Scientist: The target is bacterial undecaprenyl-phosphate 4-deoxy-4-formamido-L-arabinose transferase.

Target sequence: MAKIRGKTGFLTTLYSINHFISTFASVQKLSIIIPVFNEQATIYDVLVKVNDVELVQGIQKEIIVVNDKSSDESAKEVERYLNEFPSNNVQFINHEVNKGKGGALHTGIKNATGEYTIIQDADLELDPNEYNIIIAPVLDQSADVVYGSRFLNQKMQGSKMGKAANAFLTNLSNVVFGTNITDMETCYKLVPTPIFQSLNLVEQRFGFEPEITAKLAKLKHLKWQEVPITYIPRTNEEGKKIGWKDGFRAIYCILKYGWFTSKKSSVNRGLGEYQTTK

Starting minibinder: MSFAAFLRDPYRGERTREELRRALREVLEREPGVRRQVSYYASALAEFGIPDDDGDPEYRAFIERFRDAVL

This is the structural model for those sequences.
């Protein structure tokens, strides 16, 4: 390959054209992972909203709903959606036991077939219409990984205590991981599907967010961007957000996966040979 | 060195502890509320006790080291 680069005009030109063409058509399908646990009130509406999004450039959607052994009517609400819209591309996977949000995401990521994967929580706090803003840096090749940040614009949303907690965890993660992001805890993480599938993800609960960010950060060649997203916190139950117990787990996971976990143990063999857009 | 090994013998992890101390200083410079956050976790631990470790001995060791450092 080095022998071909810049050596012969015809072969160099052909490889450059193929790379350029591949870049413009690199994303044909977006996989959208929706972990579900006791979200009977919102999951139907989330599915309607996600499916109604029209992605730019004719990009197709693959929706993967993972029901993590809900004890409420969540599964019935998903079945109601599927019965009303049988032609939509929605895969419904039911866990036999509760494995946590991280466990549900592991299942969804494993089954993803699109070129890129994004996580969508089964609530109405984030707006799927913003997928087009989130995917734009990938389509113009300025980024390989895109996070939607709730904190990039100056609009104040959420409790002051919750924002301070997120800022603390994100800043700690930046120091430990060598990243420069504003919202490590966001669910809107857009990642190349092969990379997502190659991460050795083990955290089943709240520790998933720091784990994925830590392990992505081990791949030093990846280009990161954040885009601003709209965030509408849950109503009266906003005070039941991330508790101090989850914060302890998050700090532990930042330290463990950032400093005490090697790249080799973080990423499956062969990922170092994976080529992403540059 | 594994995190479990570091947590069992903090003197053996002097370089890692130095790096953690430097990281904490950097966070203090970037985030004005860090002291309030540390106090929040210390107060919660004192009031409610050690949280559920989900059968994870390494995580429990981390919690106990944090408790010993702030109490």
């Amino acid at each position: 390959m080095a022998k071909i680069r810049g050596k012969t005009g015809f072969l160099t030109t052909l490889y450059s054209i193929n790379h350029f063409i591949s870049t413009f058509a690199s994303v044909q399908k977006l996989s959208i992972i929706i972990p579900v646990f006791n979200e009977q009130a919102t999951i139907y509406d989330v599915l309607v909203k996600v499916n109604d999004v029209e992605l730019v450039q004719g990009i197709q959607k693959e929706i993967i709903v993972v029901n993590d052994k809900s004890s409420d009517e969540s599964a019935k609400e998903v079945e109601r959606y599927l019965n009303e819209f049988p032609s939509n591309n929605v895969q419904f996977i039911n866990h036999e036991v509760n494995k946590g949000k991280g466990g549900a995401l592991h299942t969804g990521i494993k089954n993803a077939t699109g070129e890129y994967t994004i996580i969508q929580d089964a609530d109405l706090e984030l707006d799927p219409n913003e997928y087009n803003i989130i995917i734009a840096p990938v389509l113009d090749q300025s980024a390989d990984v895109v996070y939607g940040s709730r904190f990039l614009n100056q609009k104040m949303q959420g409790s002051k205590m919750g924002k301070a907690a997120n800022a603390f965890l994100t800043n700690l993660s930046n120091v430990v991981f060598g990243t420069n992001i504003t919202d490590m805890e966001t669910c809107y993480k857009l990642v190349p599907t092969p990379i997502f599938q190659s991460l050795n993800l083990v955290e089943q609960r709240f520790g998933f967010e720091p784990e994925i960010t830590a392990k992505l950060a081990k791949l030093k060649h990846l280009k990161w961007q954040e885009v601003p997203i709209t965030y509408i916190p849950r109503t009266n139950e906003e005070g039941k957000k991330i508790g101090w117990k989850d914060g302890f787990r998050a700090i532990y996971c930042i330290l463990k996966y950032g400093w005490f976990t090697s790249k080799k143990s973080s990423v499956n063999r062969g990922l170092g040979e994976y080529q992403t857009t540059k | 060195m594994s995190f479990a090994a570091f947590l069992r013998d903090p003197y053996r992890g002097e370089r890692t502890r130095e790096e953690l101390r430097r990281a904490l200083r950097e966070v203090l410079e970037r985030e004005p509320g860090v002291r309030r956050q540390v106090s929040y976790y210390a107060s919660a631990l004192a009031e409610f006790g050690i949280p559920d470790d989900d059968g994870d001995p390494e995580y429990r060791a981390f919690i106990e080291r944090f408790r010993d450092a702030v109490l």

Colleague: All structures and binding outcomes here are computed predictions, not measurements.

Scientist: The first trial is S2D/Q37P. Binder S2 grazes target F260, while Q37, in helix 3, rests against target A165 and F168. How does affinity respond?

Colleague: Predicted affinity decreases, so the starting design remains the parent. D2 still grazes F260, but P37 has no lasting contact. Proline may disturb the helix, though its effect isn't isolated.

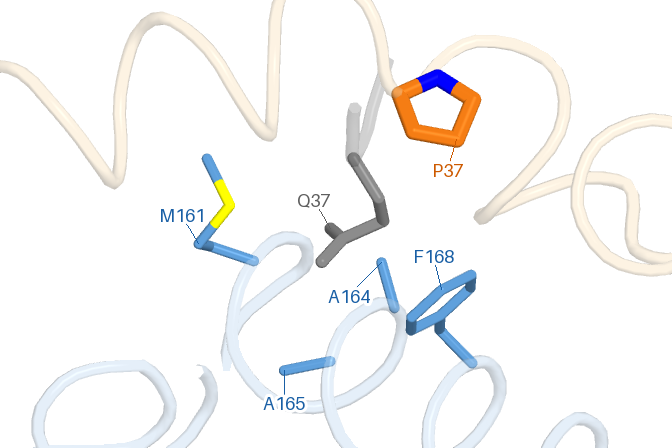
Q37P beside target A165 and F168, with the old side chain gray, the new one orange and target residues blue. The close-ups each come from a single predicted structure, whose polar contacts are dashed; the text goes by what most predictions agree on, which may be fewer bonds.

Scientist: Rank P51Q/F62L against the parent. Loop residue P51 touches target W244 and K245; F62, in helix 4, touches target I251 and Y252.

Colleague: The parent is predicted to bind far more strongly and stays. The variant cannot be placed reliably, so there are no contacts to explain why.

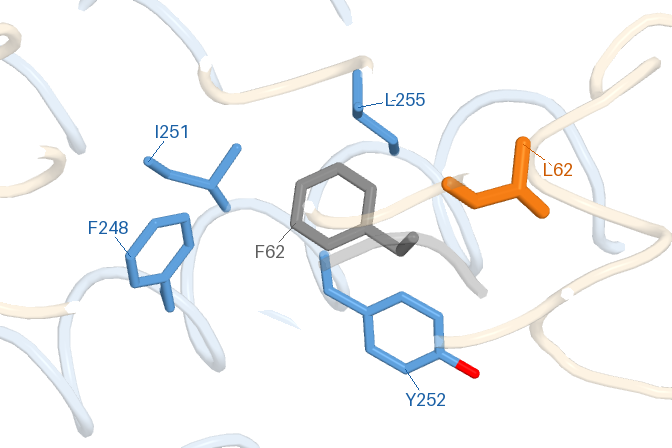
F62L, overlaid on the parent's pose, near target I251 and Y252.

Scientist: Does binding get better or worse with F3M/Q37L? F3, in helix 1, meets target Y252, L255, K256 and F260; Q37 meets target A165 and F168.

Colleague: Most likely neither, by prediction, so the parent stands. M3 keeps the same partners and L37 adds target M161. Position 3 apparently doesn't need a ring.

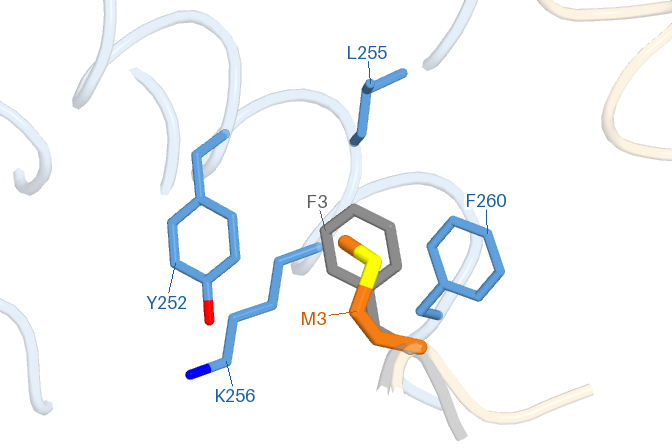
F3M with target Y252, L255, K256 and F260.

Scientist: Is F3S/F48Y better, worse or the same? F3 covers that same patch, and F48, in helix 3, lies against target W244.

Colleague: Better in the prediction, and it becomes the parent. S3 makes no stable contact, while Y48 keeps W244. Binder E19 and L24 gain target W259 and F168, respectively. A smaller residue 3 may let the helices settle differently, but either substitution could be responsible.

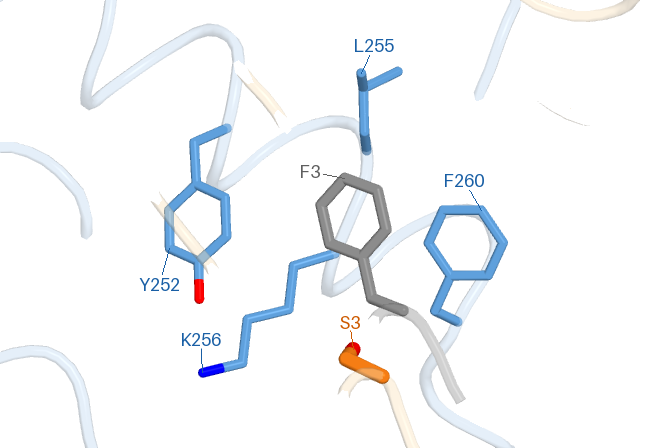
F3S with target Y252, L255, K256 and F260.

Scientist: True or false: E31Q/P51E would boost affinity. Both sit in loops, E31 against target N171 and P51 against target W244, K245 and F248.

Colleague: False; predicted affinity drops sharply, and neither is kept. Q31 retains N171, and E51 forms a salt bridge with K245 but leaves the aromatic rings. An exposed charge pair may be poor compensation for proline's packing and rigidity.

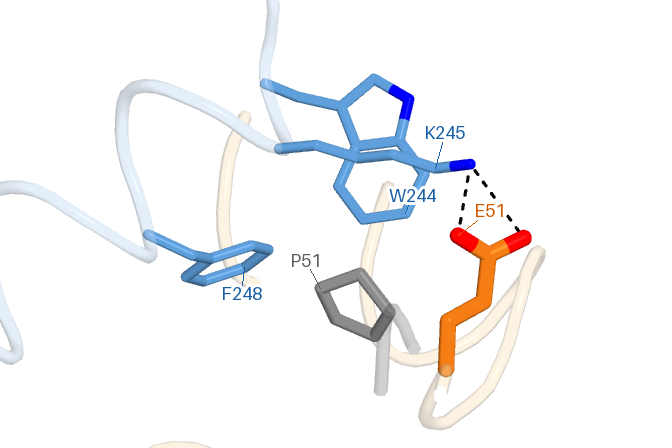
P51E with target W244, K245 and F248.

Scientist: True or false: A23L/V34I binds less tightly than the parent. A23, in helix 2, touches target W259; V34, in helix 3, touches target A167 and F168.

Colleague: True, much less tightly as modelled, so the parent stays. L23 trades W259 for target L172, V175, V176 and L255, while I34 keeps only F168. The added bulk may displace packing elsewhere, as binder Y41 loses target I251.

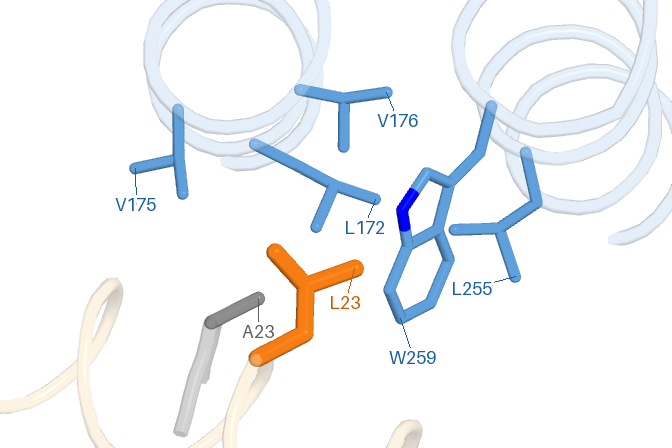
A23L with target L172, V175, V176, L255 and W259.

Scientist: Evaluate P10V/E29A. Neither P10, in helix 1, nor E29, in helix 2, consistently touches the target.

Colleague: Predicted affinity increases greatly, making this the parent. Neither new residue holds a contact, but the binder repositions. Its A4 gains target V175 and its L7 gains target L172 and I251, while its E19 and A23 leave target W259. Removing proline may regularize helix 1 and help it dock, although E29A could contribute.

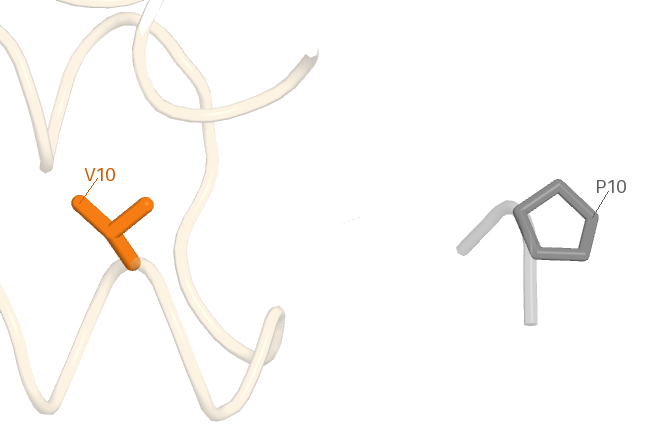
P10V, with the earlier binder overlaid on the variant's pose and no target residue near enough to draw.

Scientist: Which binds more strongly, L7T/Q37S or the parent? L7 now nestles among target L172, I251 and L255, and Q37 touches target F168.

Colleague: The parent, by a wide predicted margin, so it stays. The pose changes, and T7 only brushes target F260. S37 keeps F168 and hydrogen-bonds to the backbone of target A164 and A165. Threonine is probably too small and polar for leucine's hydrophobic patch.

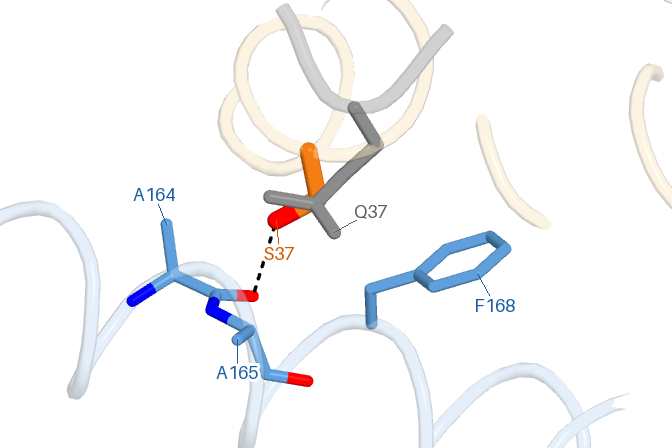
Q37S with target A164, A165 and F168.

Scientist: Does L7F/F66L improve or weaken binding? L7 occupies that patch, and F66, in helix 4, contacts target F248.

Colleague: Most likely neither, as computed; the parent is unchanged. F7 keeps leucine's partners and adds target F168, while L66 still reaches F248. Both sites seem to accept different large hydrophobic side chains.

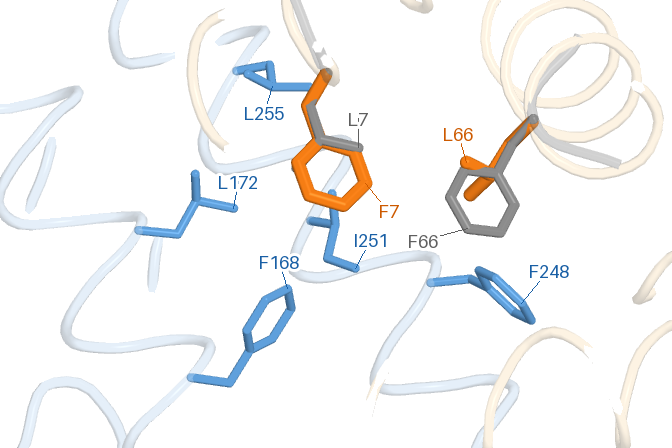
L7F/F66L with target F168, L172, F248, I251 and L255.

Scientist: Is L7F/L45M better, worse or the same? L7 starts on the same patch, and L45, in helix 3, touches target W244 and F248.

Colleague: The same, by prediction, so neither carries forward. F7 contacts target F168, I251 and L255. M45 keeps both aromatic partners, suggesting that flexible, nonpolar methionine can stand in for leucine.

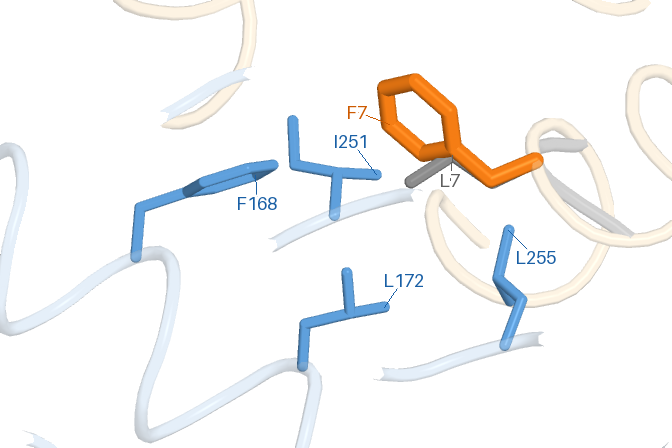
L7F with target F168, L172, I251 and L255.

Scientist: True or false: Y41F/E58Y would raise affinity. Y41, in helix 3, lies against target W244, G247, F248 and I251; E58, in helix 4, skims target Y252.

Colleague: False; predicted affinity falls steeply, and the parent remains. F41 exchanges W244 for target F168, and Y58 still only skims Y252. The binder shifts, losing helix 1 contacts with target L172, V175 and I251. That may explain the drop, but the local contacts don't reveal why it moves.

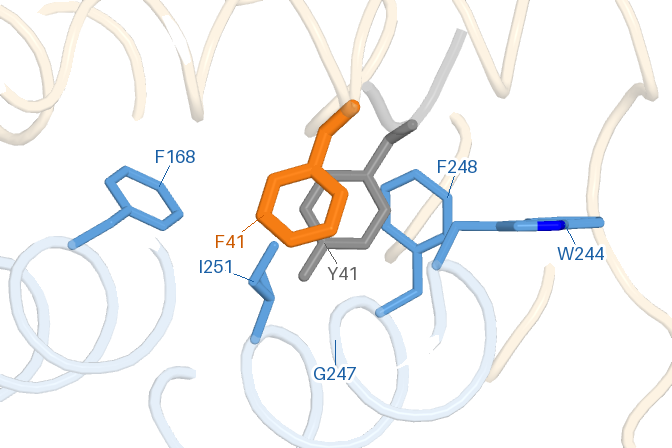
Y41F with target F168, W244, G247, F248 and I251.

Scientist: True or false: E58Q/F62M binds less tightly. E58 skims target Y252, while F62 contacts target F248, Y252 and L255.

Colleague: False; modelled binding is roughly equal, and the parent holds. M62 keeps only Y252, which also packs against Q58 and hydrogen-bonds to binder D56. Those gains may offset the lost ring.

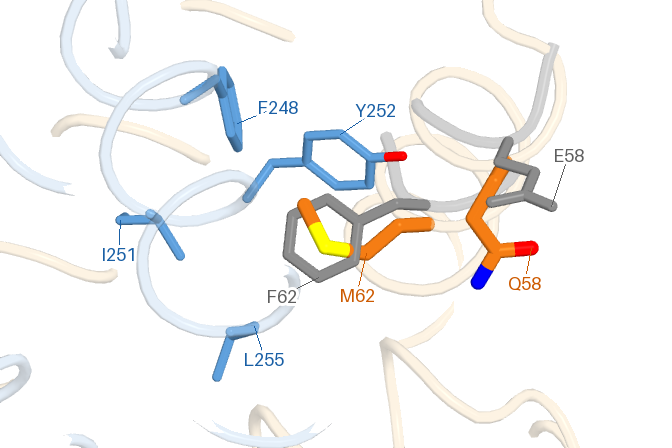
E58Q/F62M with target F248, I251, Y252 and L255.

Scientist: What does Y11F/D56N do to affinity? Y11, in helix 1, contacts target Y252, L255, K256 and F260. Loop residue D56 forms a salt bridge with target R249.

Colleague: No discernible effect is predicted, so neither is adopted. F11 keeps those partners, suggesting the hydroxyl is dispensable. N56 loses the bridge, but binder E58 forms one with target K256, perhaps compensating.

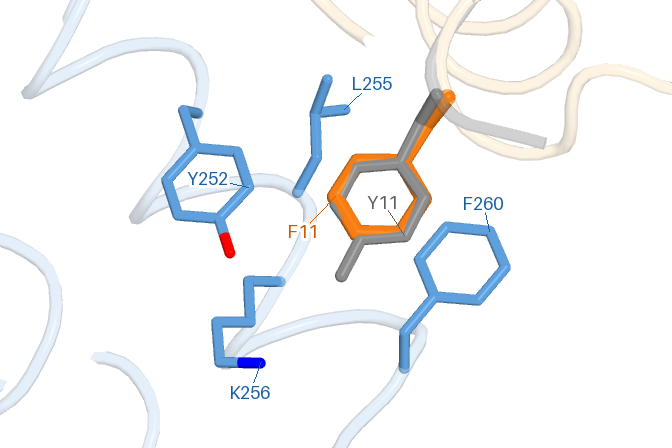
Y11F with target Y252, L255, K256 and F260.

Scientist: Rank Q37L/Y59G against the parent. Q37 touches target F168. Y59, in helix 4, contacts target F248, R249 and Y252 and hydrogen-bonds to R249's backbone.

Colleague: They look equivalent in the prediction, so the parent stays. L37 adds target A165, while G59 merely brushes Y252. Leucine's packing may compensate, or Y59 may matter less than its contacts suggest.

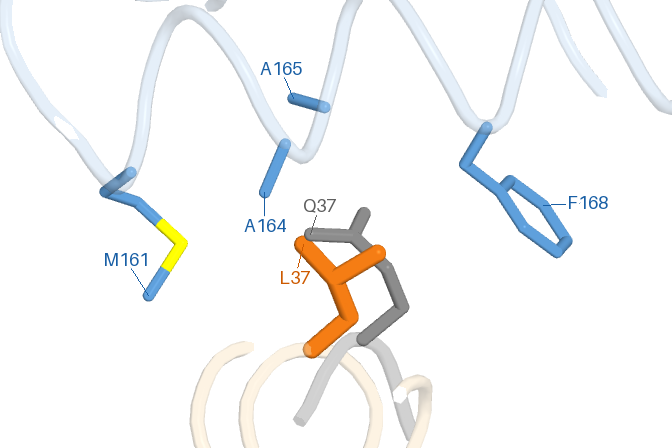
Q37L with target M161, A164, A165 and F168.

Scientist: Does binding get worse or better with Y40L/Y41F? Y40, in helix 3, touches target M161 and W244 and hydrogen-bonds to W244's backbone. Y41 meets target W244, G247, F248 and I251.

Colleague: Neither is expected, and the parent is retained. L40 keeps only M161, while F41 keeps all of tyrosine's partners. Since Y41F is tolerated here, the earlier Y41F/E58Y loss may stem from E58Y or that particular pairing.

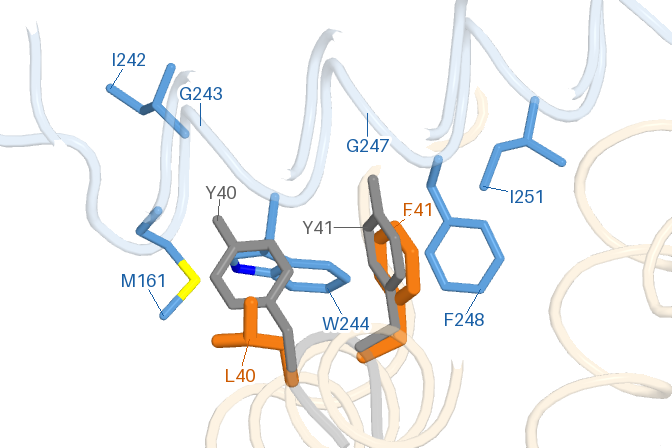
Y40L/Y41F with target M161, W244, G247, F248 and I251.

Scientist: Which design is best overall?

Colleague: The one carrying F3S/P10V/E29A/F48Y, predicted to bind far better than the start.

Its sequence: MSSAAFLRDVYRGERTREELRRALREVLAREPGVRRQVSYYASALAEYGIPDDDGDPEYRAFIERFRDAVL

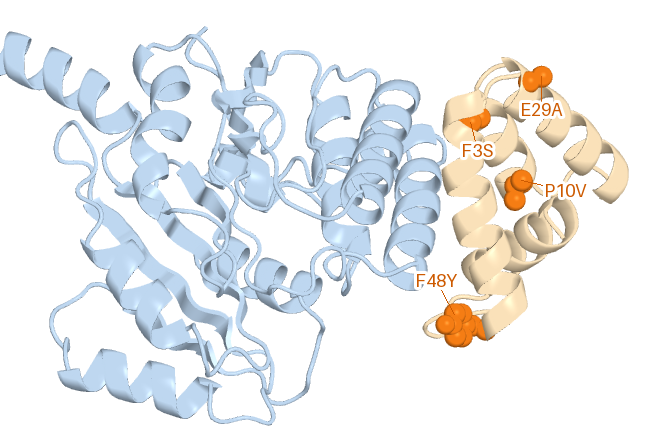
The whole final complex, with the target pale blue, the binder pale orange and the F3S/P10V/E29A/F48Y side chains as orange spheres.

Scientist: What does this target want from a binder?

Colleague: The predictions favor broad hydrophobic coverage by binder helices 1, 3 and 4. In helix 1, that means leucine or phenylalanine at 7 against target I251 and L255, and an aromatic ring at 11 against target Y252 and F260. Around target W244 and F248, they favor an aromatic residue at binder position 41, large nonpolar side chains at 45, 62 and 66, and proline at 51. Individual hydrogen bonds and salt bridges look more replaceable.

They disfavor proline within the helices at 10 and 37, a small polar residue at 7, polar replacements at 51, extra bulk at 23 and 34 together, and possibly tyrosine at 58. Because the substitutions come in pairs, each single-position preference remains an inference.